Side-chain substitutions in a minibinder against a Micrococcus terreus Asp23 family protein

The site on this Asp23 family protein from Micrococcus terreus posed a mixed chemical problem. Its helices and an adjoining loop presented leucine, valine and isoleucine among small alanines and serines, along with several arginines and a glutamate. A binder had to cover the nonpolar surface while accommodating those charges. All structures and binding outcomes described here were estimated by computation, and none was measured.

Target sequence: MTVTVDTPPLTSVDISSAWTTRMGRLARSASRAALVLPGVDAAEVQITGSPSAPVLHVDCAVRGADALDRVTERVTLSIVHSLEELIGVGFAERHITVRHVQLAC

Starting binder sequence: NPSSSSTRKIIIEILNDILDSLYYAFLVVRPLMVTSKSKIKENKKAIKKGKHPKENEKKIKKLKKILKILEKADKILKKAIKIVKKMLKKL

Predicted starting complex, target first:
Amino acid sequence: MTVTVDTPPLTSVDISSAWTTRMGRLARSASRAALVLPGVDAAEVQITGSPSAPVLHVDCAVRGADALDRVTERVTLSIVHSLEELIGVGFAERHITVRHVQLAC
Amino acid sequence: NPSSSSTRKIIIEILNDILDSLYYAFLVVRPLMVTSKSKIKENKKAIKKGKHPKENEKKIKKLKKILKILEKADKILKKAIKIVKKMLKKL
Repeated sequence: MTVTVDTPPLTSVDISSAWTTRMGRLARSASRAALVLPGVDAAEVQITGSPSAPVLHVDCAVRGADALDRVTERVTLSIVHSLEELIGVGFAERHITVRHVQLAC
Repeated sequence: NPSSSSTRKIIIEILNDILDSLYYAFLVVRPLMVTSKSKIKENKKAIKKGKHPKENEKKIKKLKKILKILEKADKILKKAIKIVKKMLKKL
């Protein structure tokens, strides 16, 4: 037998939880979209922080000899800028890590 | 709760699903533009080296058409997102 837990009243925590859920969905979409970029084999995007001061984390694995700062620029000009337009607020912090693909062996 | 409250909940869920789809479509546009511009650069380099200039010119033409479509898509998706956000705000 399962007992339903009482729902707490609406608070500022509830508003932050809805925002966190929305950012999670948006970040998953951004992760998928980053794979369209040339040479990107894997990408993980996370959005944390708060509605007024969001924090971006991007981790990209890239193949080939492309300069990592050039790939970082492409991510910034496409994914990051699009996310800021969708959110309507600039990221307070951006943590973008780009690394070369490592062979599993 | 009244029947209109349940209907309102369903409409909000549908609009949020539409919004998620619009967000993904919008997020893909600029990476596709970057990819298209990169391919144009590659084909221009191949033409400079005398590699298949007719075929590479044809590819550049197609990529430029794709870029025009992507620019239009960027504008349309921004507008659609704005409209859906407005509808959600009024609910």

The 91-residue binder approached mainly through its first helix. Tyr23, Tyr24, Phe26, Leu27, Val28, Pro31, Leu32 and Val34 supplied nonpolar contacts. Binder Asp17 and Asp20 paired with target arginines, and binder Arg30 and Lys78 with target Glu85. Each design was made from, and compared with, the best sequence so far, called the incumbent. All substitutions were in the binder.

The first design changed phenylalanine 26 to methionine and leucine 32 to isoleucine. Its predicted affinity trailed that of the incumbent by a wide margin. Phe26 had rested against target Ser82, Glu85 and Leu86, and Leu32 against target Val36, but the variant could not be placed reliably on the target. Losing a rigid aromatic face or adding a branch close to the helix backbone could each have weakened the fit.

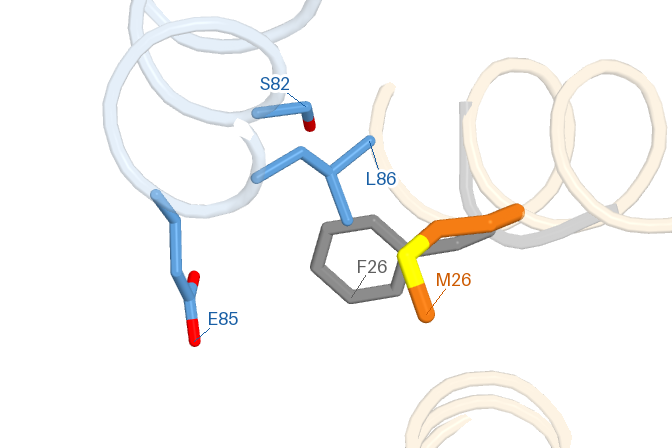
Phenylalanine 26 to methionine beside target Ser82, Glu85 and Leu86, with the old side chain in gray, the new one in orange and target residues in blue. Only one of the repeated predictions is pictured each time, with dashes for its possible hydrogen bonds; the description keeps to bonds found in a majority of the models.

With tyrosine 23 changed to tryptophan and leucine 27 to phenylalanine, modelled recognition of the target was much poorer. Trp23 kept the tyrosine's contacts with target Leu26 and Leu86 and extended to Arg22 and Arg25. Phe27 kept the leucine's contacts with target Ser29, Ala30, Ser82, Leu83 and Leu86 and added Leu26 and Ala33. Touching more of the target thus brought no benefit, possibly because one or both rings were too bulky.

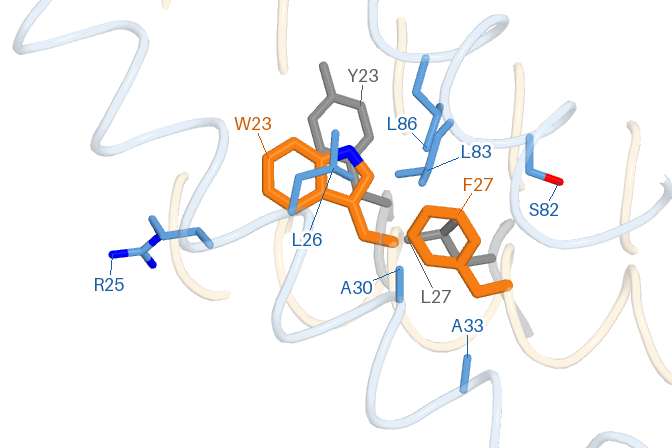
Tyrosine 23 to tryptophan and leucine 27 to phenylalanine, with target Arg25, Leu26, Ala30, Ala33, Ser82, Leu83 and Leu86.

For leucine 27 to phenylalanine alone, computed binding strength seemed far lower than for the incumbent. The ring again reached target Leu26 and Ala33, but farther along the helix binder Pro31 and Leu32 lost target Val36, and binder Val34 lost target Leu37. A rigid ring lodged between the target helices probably shifted the binder. This substitution was enough to account for the preceding loss, leaving the effect of Trp23 unknown.

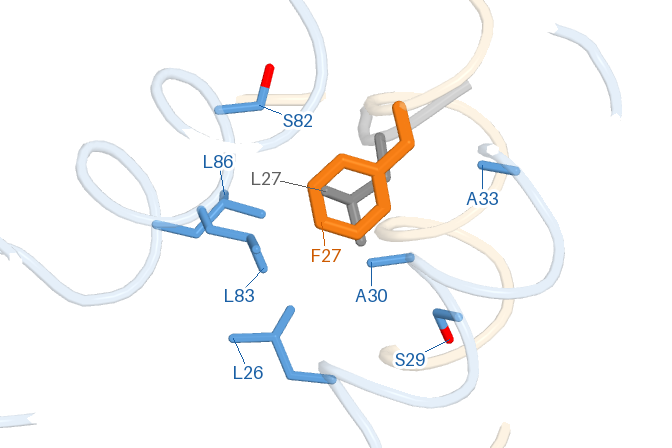
Leucine 27 to phenylalanine among target Leu26, Ser29, Ala30, Ala33, Ser82, Leu83 and Leu86.

The sequence containing aspartate 20 to alanine and phenylalanine 26 to tryptophan was predicted to bind much more loosely. Ala20 gave up the salt bridges to target Arg22 and Arg25 and only grazed Ser29. Trp26 met the same target residues as phenylalanine, but binder Arg30 lost its salt bridge to target Glu85. Binder Leu27 and Pro31 also parted from target Ser82 and Val36, respectively. The missing charge, the larger ring or both may have been responsible.

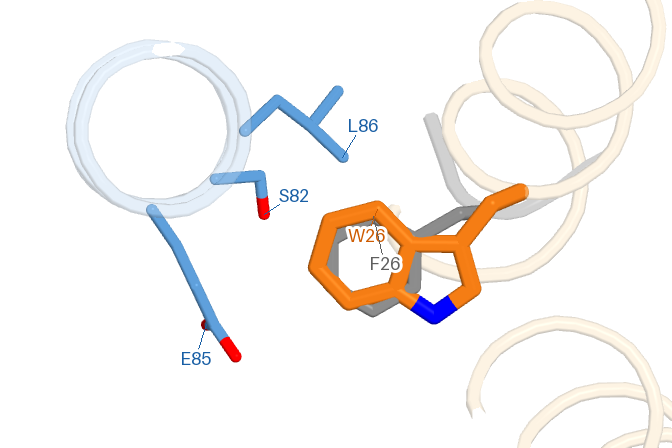
Phenylalanine 26 to tryptophan beside target Ser82, Glu85 and Leu86.

The affinity computed for leucine 27 to alanine with arginine 30 to lysine fell far below that of the incumbent. No dependable binding arrangement emerged. Alanine would be too short to fill the space that leucine occupied between target Ala30 and Leu83. Lysine kept the positive charge but lacked the broad guanidinium group of Arg30, which had lain against target Ser78 and paired with Glu85. The two effects could not be separated.

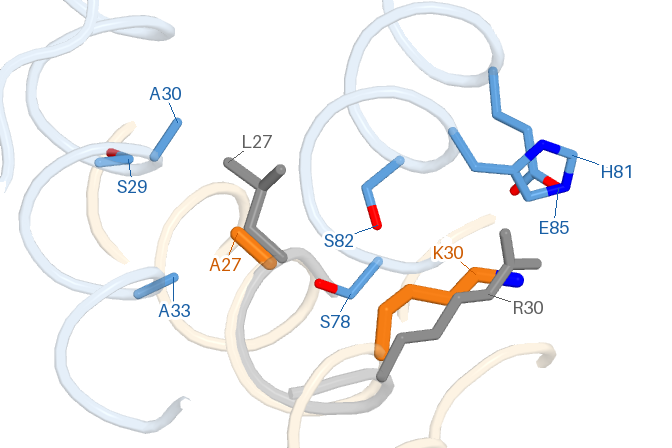
Leucine 27 to alanine and arginine 30 to lysine, with target Ser29, Ala30, Ala33, Ser78, His81, Ser82 and Glu85.

In the proline 31 to alanine variant, predicted recognition of the target was better. Alanine retained target Val36 and Leu37 but no longer reached Ser78 or Ile79. Binder Val34 exchanged target Leu37 for Leu77 and Ser78, and binder Thr35 met target Pro38, while binder Leu27 and Arg30 lost target Ser82 and Ser78, respectively. Proline lacks the backbone NH used in helical hydrogen bonding, so its removal plausibly let the helix settle into a more favorable position. This design became the incumbent.

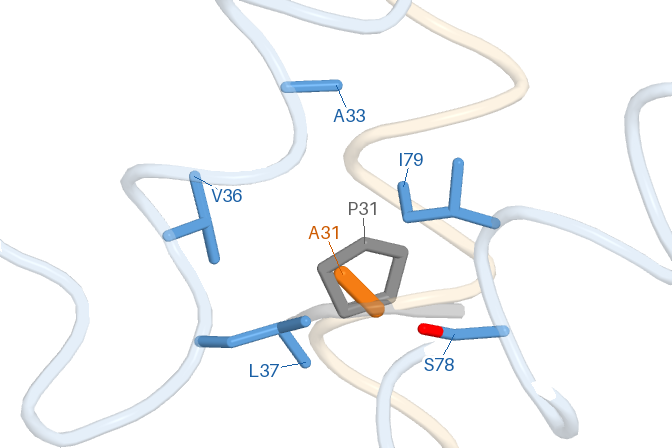
Proline 31 to alanine near target Ala33, Val36, Leu37, Ser78 and Ile79.

For histidine 52 to aspartate, predicted binding strength was about level with the incumbent. The position lay in a binder loop, and neither residue made a lasting contact with the target, so the added negative charge apparently mattered little. Histidine was retained.

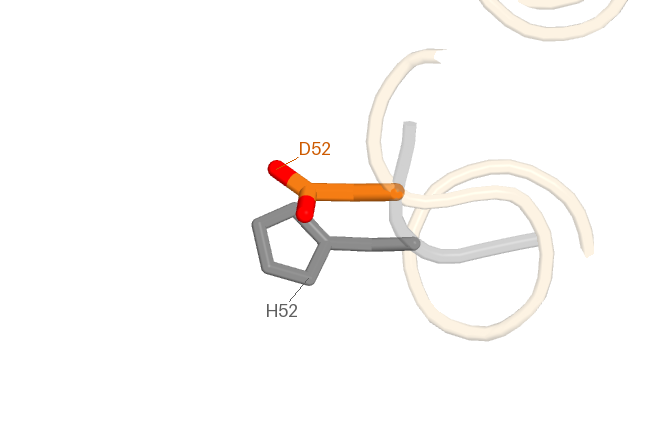
Histidine 52 to aspartate, with no target residue near enough to be drawn.

The sequence containing lysine 89 to alanine bound with essentially unchanged tightness in the model. This residue, near the end of the second helix, did not engage the target in either form, which probably explained why its charge was dispensable. The incumbent stood.

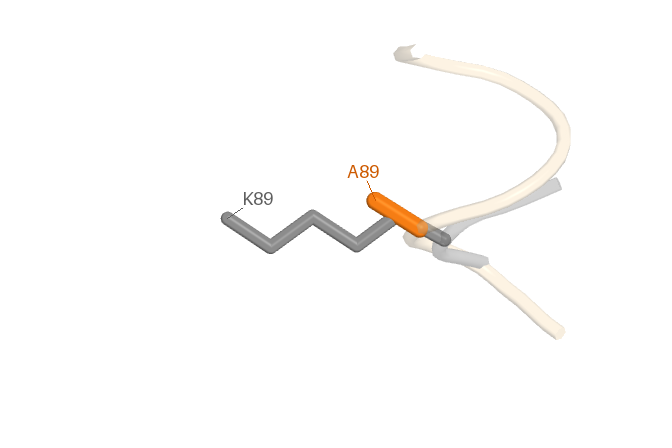
Lysine 89 to alanine, with no target residue within drawing range.

The predicted affinity conferred by tyrosine 24 to leucine roughly equalled that of the incumbent. Leucine lay against target Ser29, Arg32 and Ala33, just as tyrosine had. Nonpolar coverage therefore appeared sufficient here, without the ring or its hydroxyl. The substitution was not carried forward.

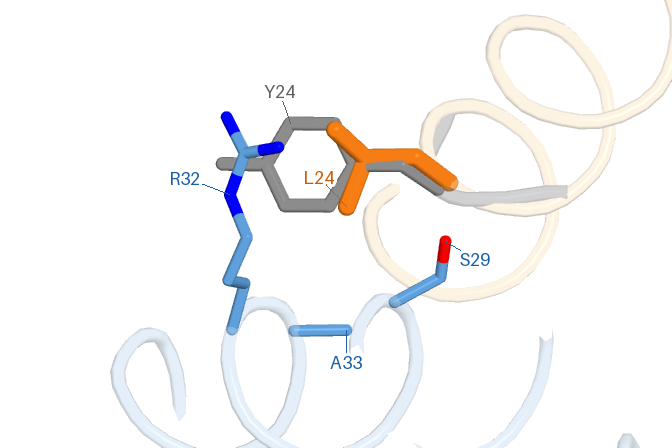
Tyrosine 24 to leucine beside target Ser29, Arg32 and Ala33.

With alanine 31 changed to isoleucine and glutamate 42 to aspartate, computed recognition of the target improved. Ile31 kept target Val36 and Leu37 and also reached Ala33, Ser78 and Ile79, filling a largely nonpolar recess while preserving the backbone NH. Asp42 formed a salt bridge with target Arg70, whereas glutamate had found no steady partner. Binder Tyr24 lost target Ser29, and binder Leu27 lost target Leu86. Either substitution could have supplied the gain, and both passed into the new incumbent.

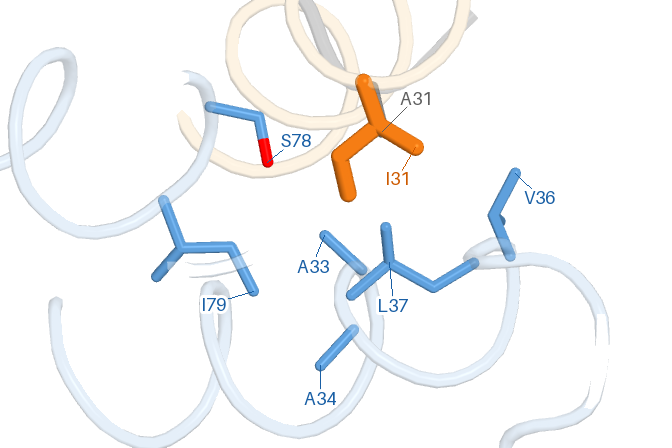
Alanine 31 to isoleucine among target Ala33, Ala34, Val36, Leu37, Ser78 and Ile79.

For aspartate 17 to asparagine with serine 38 to glutamine, modelled binding strength seemed on a par with the incumbent. Asn17 replaced the salt bridge to target Arg25 with a hydrogen bond. Ser38 had hydrogen-bonded to target Arg70, whereas the longer glutamine lay along Arg74 and hydrogen-bonded there. Both positions still offered an arginine a polar partner, which may have sufficed. Neither change was kept.

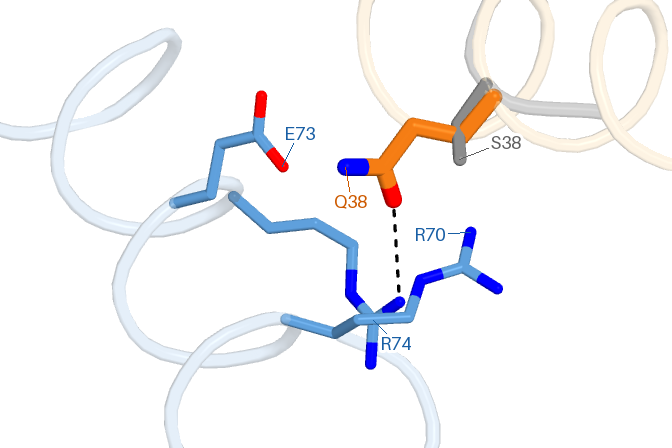
Serine 38 to glutamine near target Arg70, Glu73 and Arg74.

The sequence containing valine 28 to threonine and lysine 78 to valine was expected to bind about as tightly as the incumbent. Threonine, similar to valine in shape but more polar, kept target Val36 and lost Ala33. Val78, on the second helix, gave up the salt bridge to target Glu85, while binder Leu27 regained target Leu86. That bridge appeared expendable, perhaps because binder Arg30 also paired with Glu85. The incumbent was unchanged.

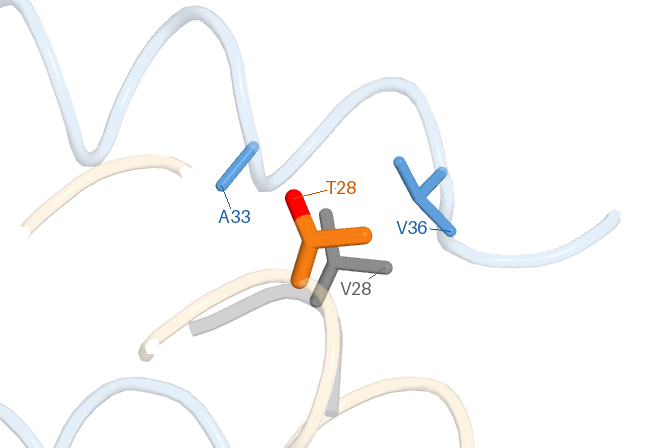
Valine 28 to threonine beside target Ala33 and Val36.

The predicted affinity conferred by leucine 27 to aspartate with valine 28 to isoleucine lagged far behind that of the incumbent. The variant's position on the target was too uncertain to assign contacts. Leu27 had sat against target Ala30, Ala33 and Leu83, where a buried carboxylate would shed water without gaining a countercharge. That seemed the likelier cause, although extra bulk at position 28, beside target Ala33 and Val36, could have contributed.

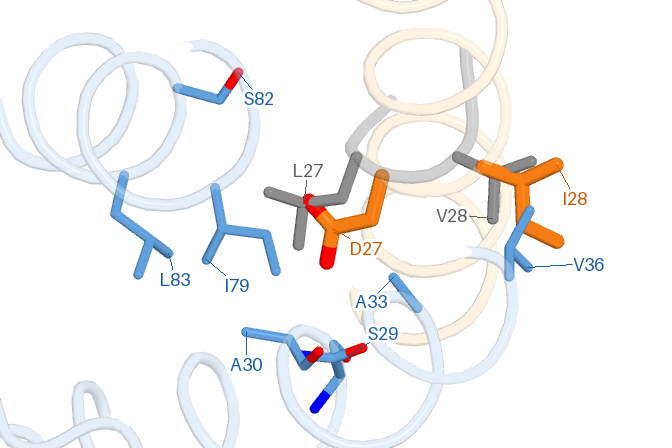
Leucine 27 to aspartate and valine 28 to isoleucine, overlaid on the earlier design's pose, with target Ser29, Ala30, Ala33, Val36, Ile79, Ser82 and Leu83.

In the variant combining proline 2 to isoleucine and isoleucine 31 to valine, predicted recognition was intact. Position 2 had no persistent target contact before or after. Valine, one carbon smaller than isoleucine, lost target Ala33 but kept Val36, Leu37, Ser78 and Ile79, suggesting that either branched side chain filled the recess adequately. The incumbent was retained.

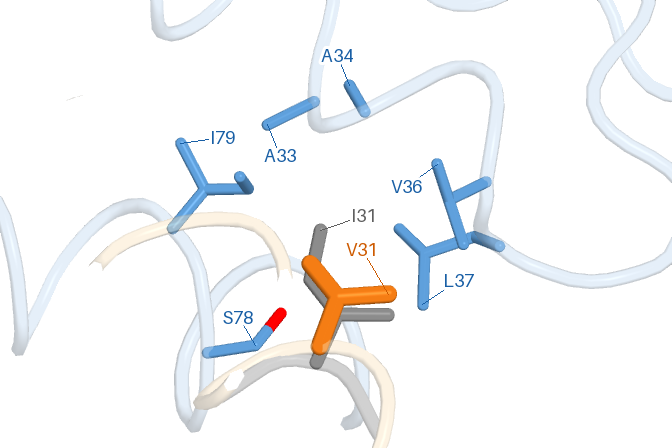
Isoleucine 31 to valine among target Ala33, Ala34, Val36, Leu37, Ser78 and Ile79.

For isoleucine 31 to proline with glutamate 55 to lysine, computed binding strength was far below that of the incumbent. Position 55, on the second helix, stayed clear of the target. Proline touched the same target residues as valine had, so its own contacts did not explain the loss. Elsewhere, binder Asp17 lost its salt bridge to target Arg25, Asp20 its backbone hydrogen bond with target Ser29, and Val28 its contact with target Val36. Binder Tyr24 regained target Ser29, and Leu27 regained target Ser82 and Leu86. This rearrangement and the earlier alanine result pointed to distortion of the helix by proline, though the charge reversal was not tested alone.

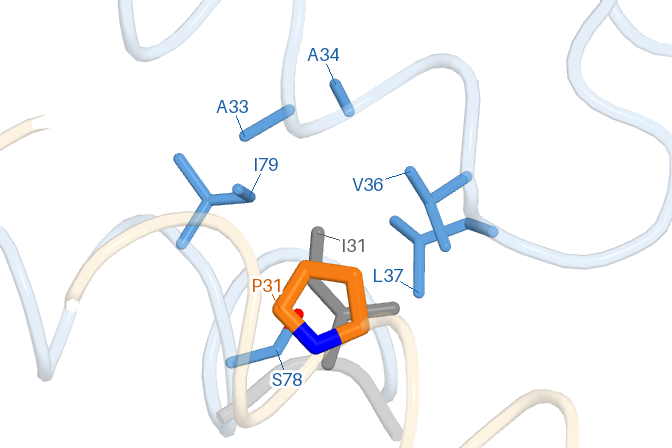
Isoleucine 31 to proline among target Ala33, Ala34, Val36, Leu37, Ser78 and Ile79.

The sequence containing tyrosine 23 to isoleucine and leucine 27 to methionine was predicted to bind with much the same tightness. Ile23 preserved the contacts with target Leu26 and Leu86. Met27 kept target Ala30 and Leu83 and traded Ala33 for Ile79 and Ser82, while binder Ile81 gained target Leu86. Flexible and close to leucine in size, methionine presumably adapted to a space that phenylalanine fitted poorly. Neither substitution was adopted.

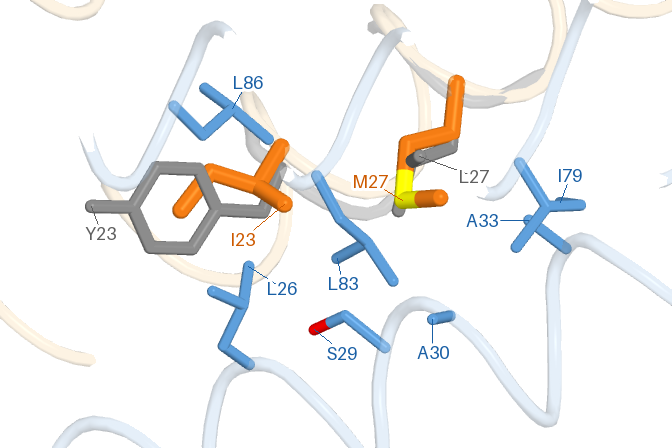
Tyrosine 23 to isoleucine and leucine 27 to methionine, with target Leu26, Ser29, Ala30, Ala33, Ile79, Leu83 and Leu86.

The best design overall differed from the start by proline 31 to isoleucine, reached by way of alanine, and glutamate 42 to aspartate. Its interface was modelled with confidence, and it was predicted to bind far better than the starting design.

Final binder sequence: NPSSSSTRKIIIEILNDILDSLYYAFLVVRILMVTSKSKIKDNKKAIKKGKHPKENEKKIKKLKKILKILEKADKILKKAIKIVKKMLKKL

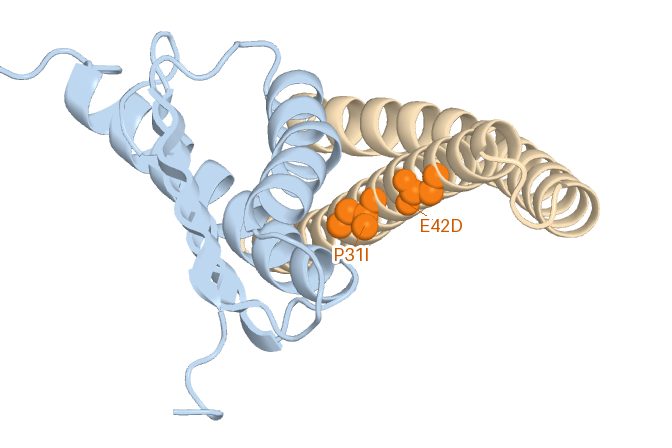
The whole final complex, with the target in pale blue, the binder in pale orange and side chains differing from the start as orange spheres.

The predictions favored an uninterrupted binder helix with medium-sized nonpolar side chains at its center: leucine or methionine at position 27, facing target Ala30 and Leu83, and isoleucine or valine at position 31, facing target Val36, Leu37 and Ile79. Flanking positions 23 and 24 accepted aromatic or aliphatic residues, and position 28 tolerated threonine. Around this core, the favored design placed Asp17 and Asp20 against target Arg25, Arg30 against target Glu85, and Ser38 and Asp42 against target Arg70, with positions 17 and 38 also accepting neutral amides. Binder Asp20, Phe26, Arg30 and Leu32 appeared worth preserving, although each was replaced only alongside another substitution. The clearest residues to avoid were phenylalanine at position 27 and proline at position 31, with paired substitutions also arguing against alanine or aspartate at position 27.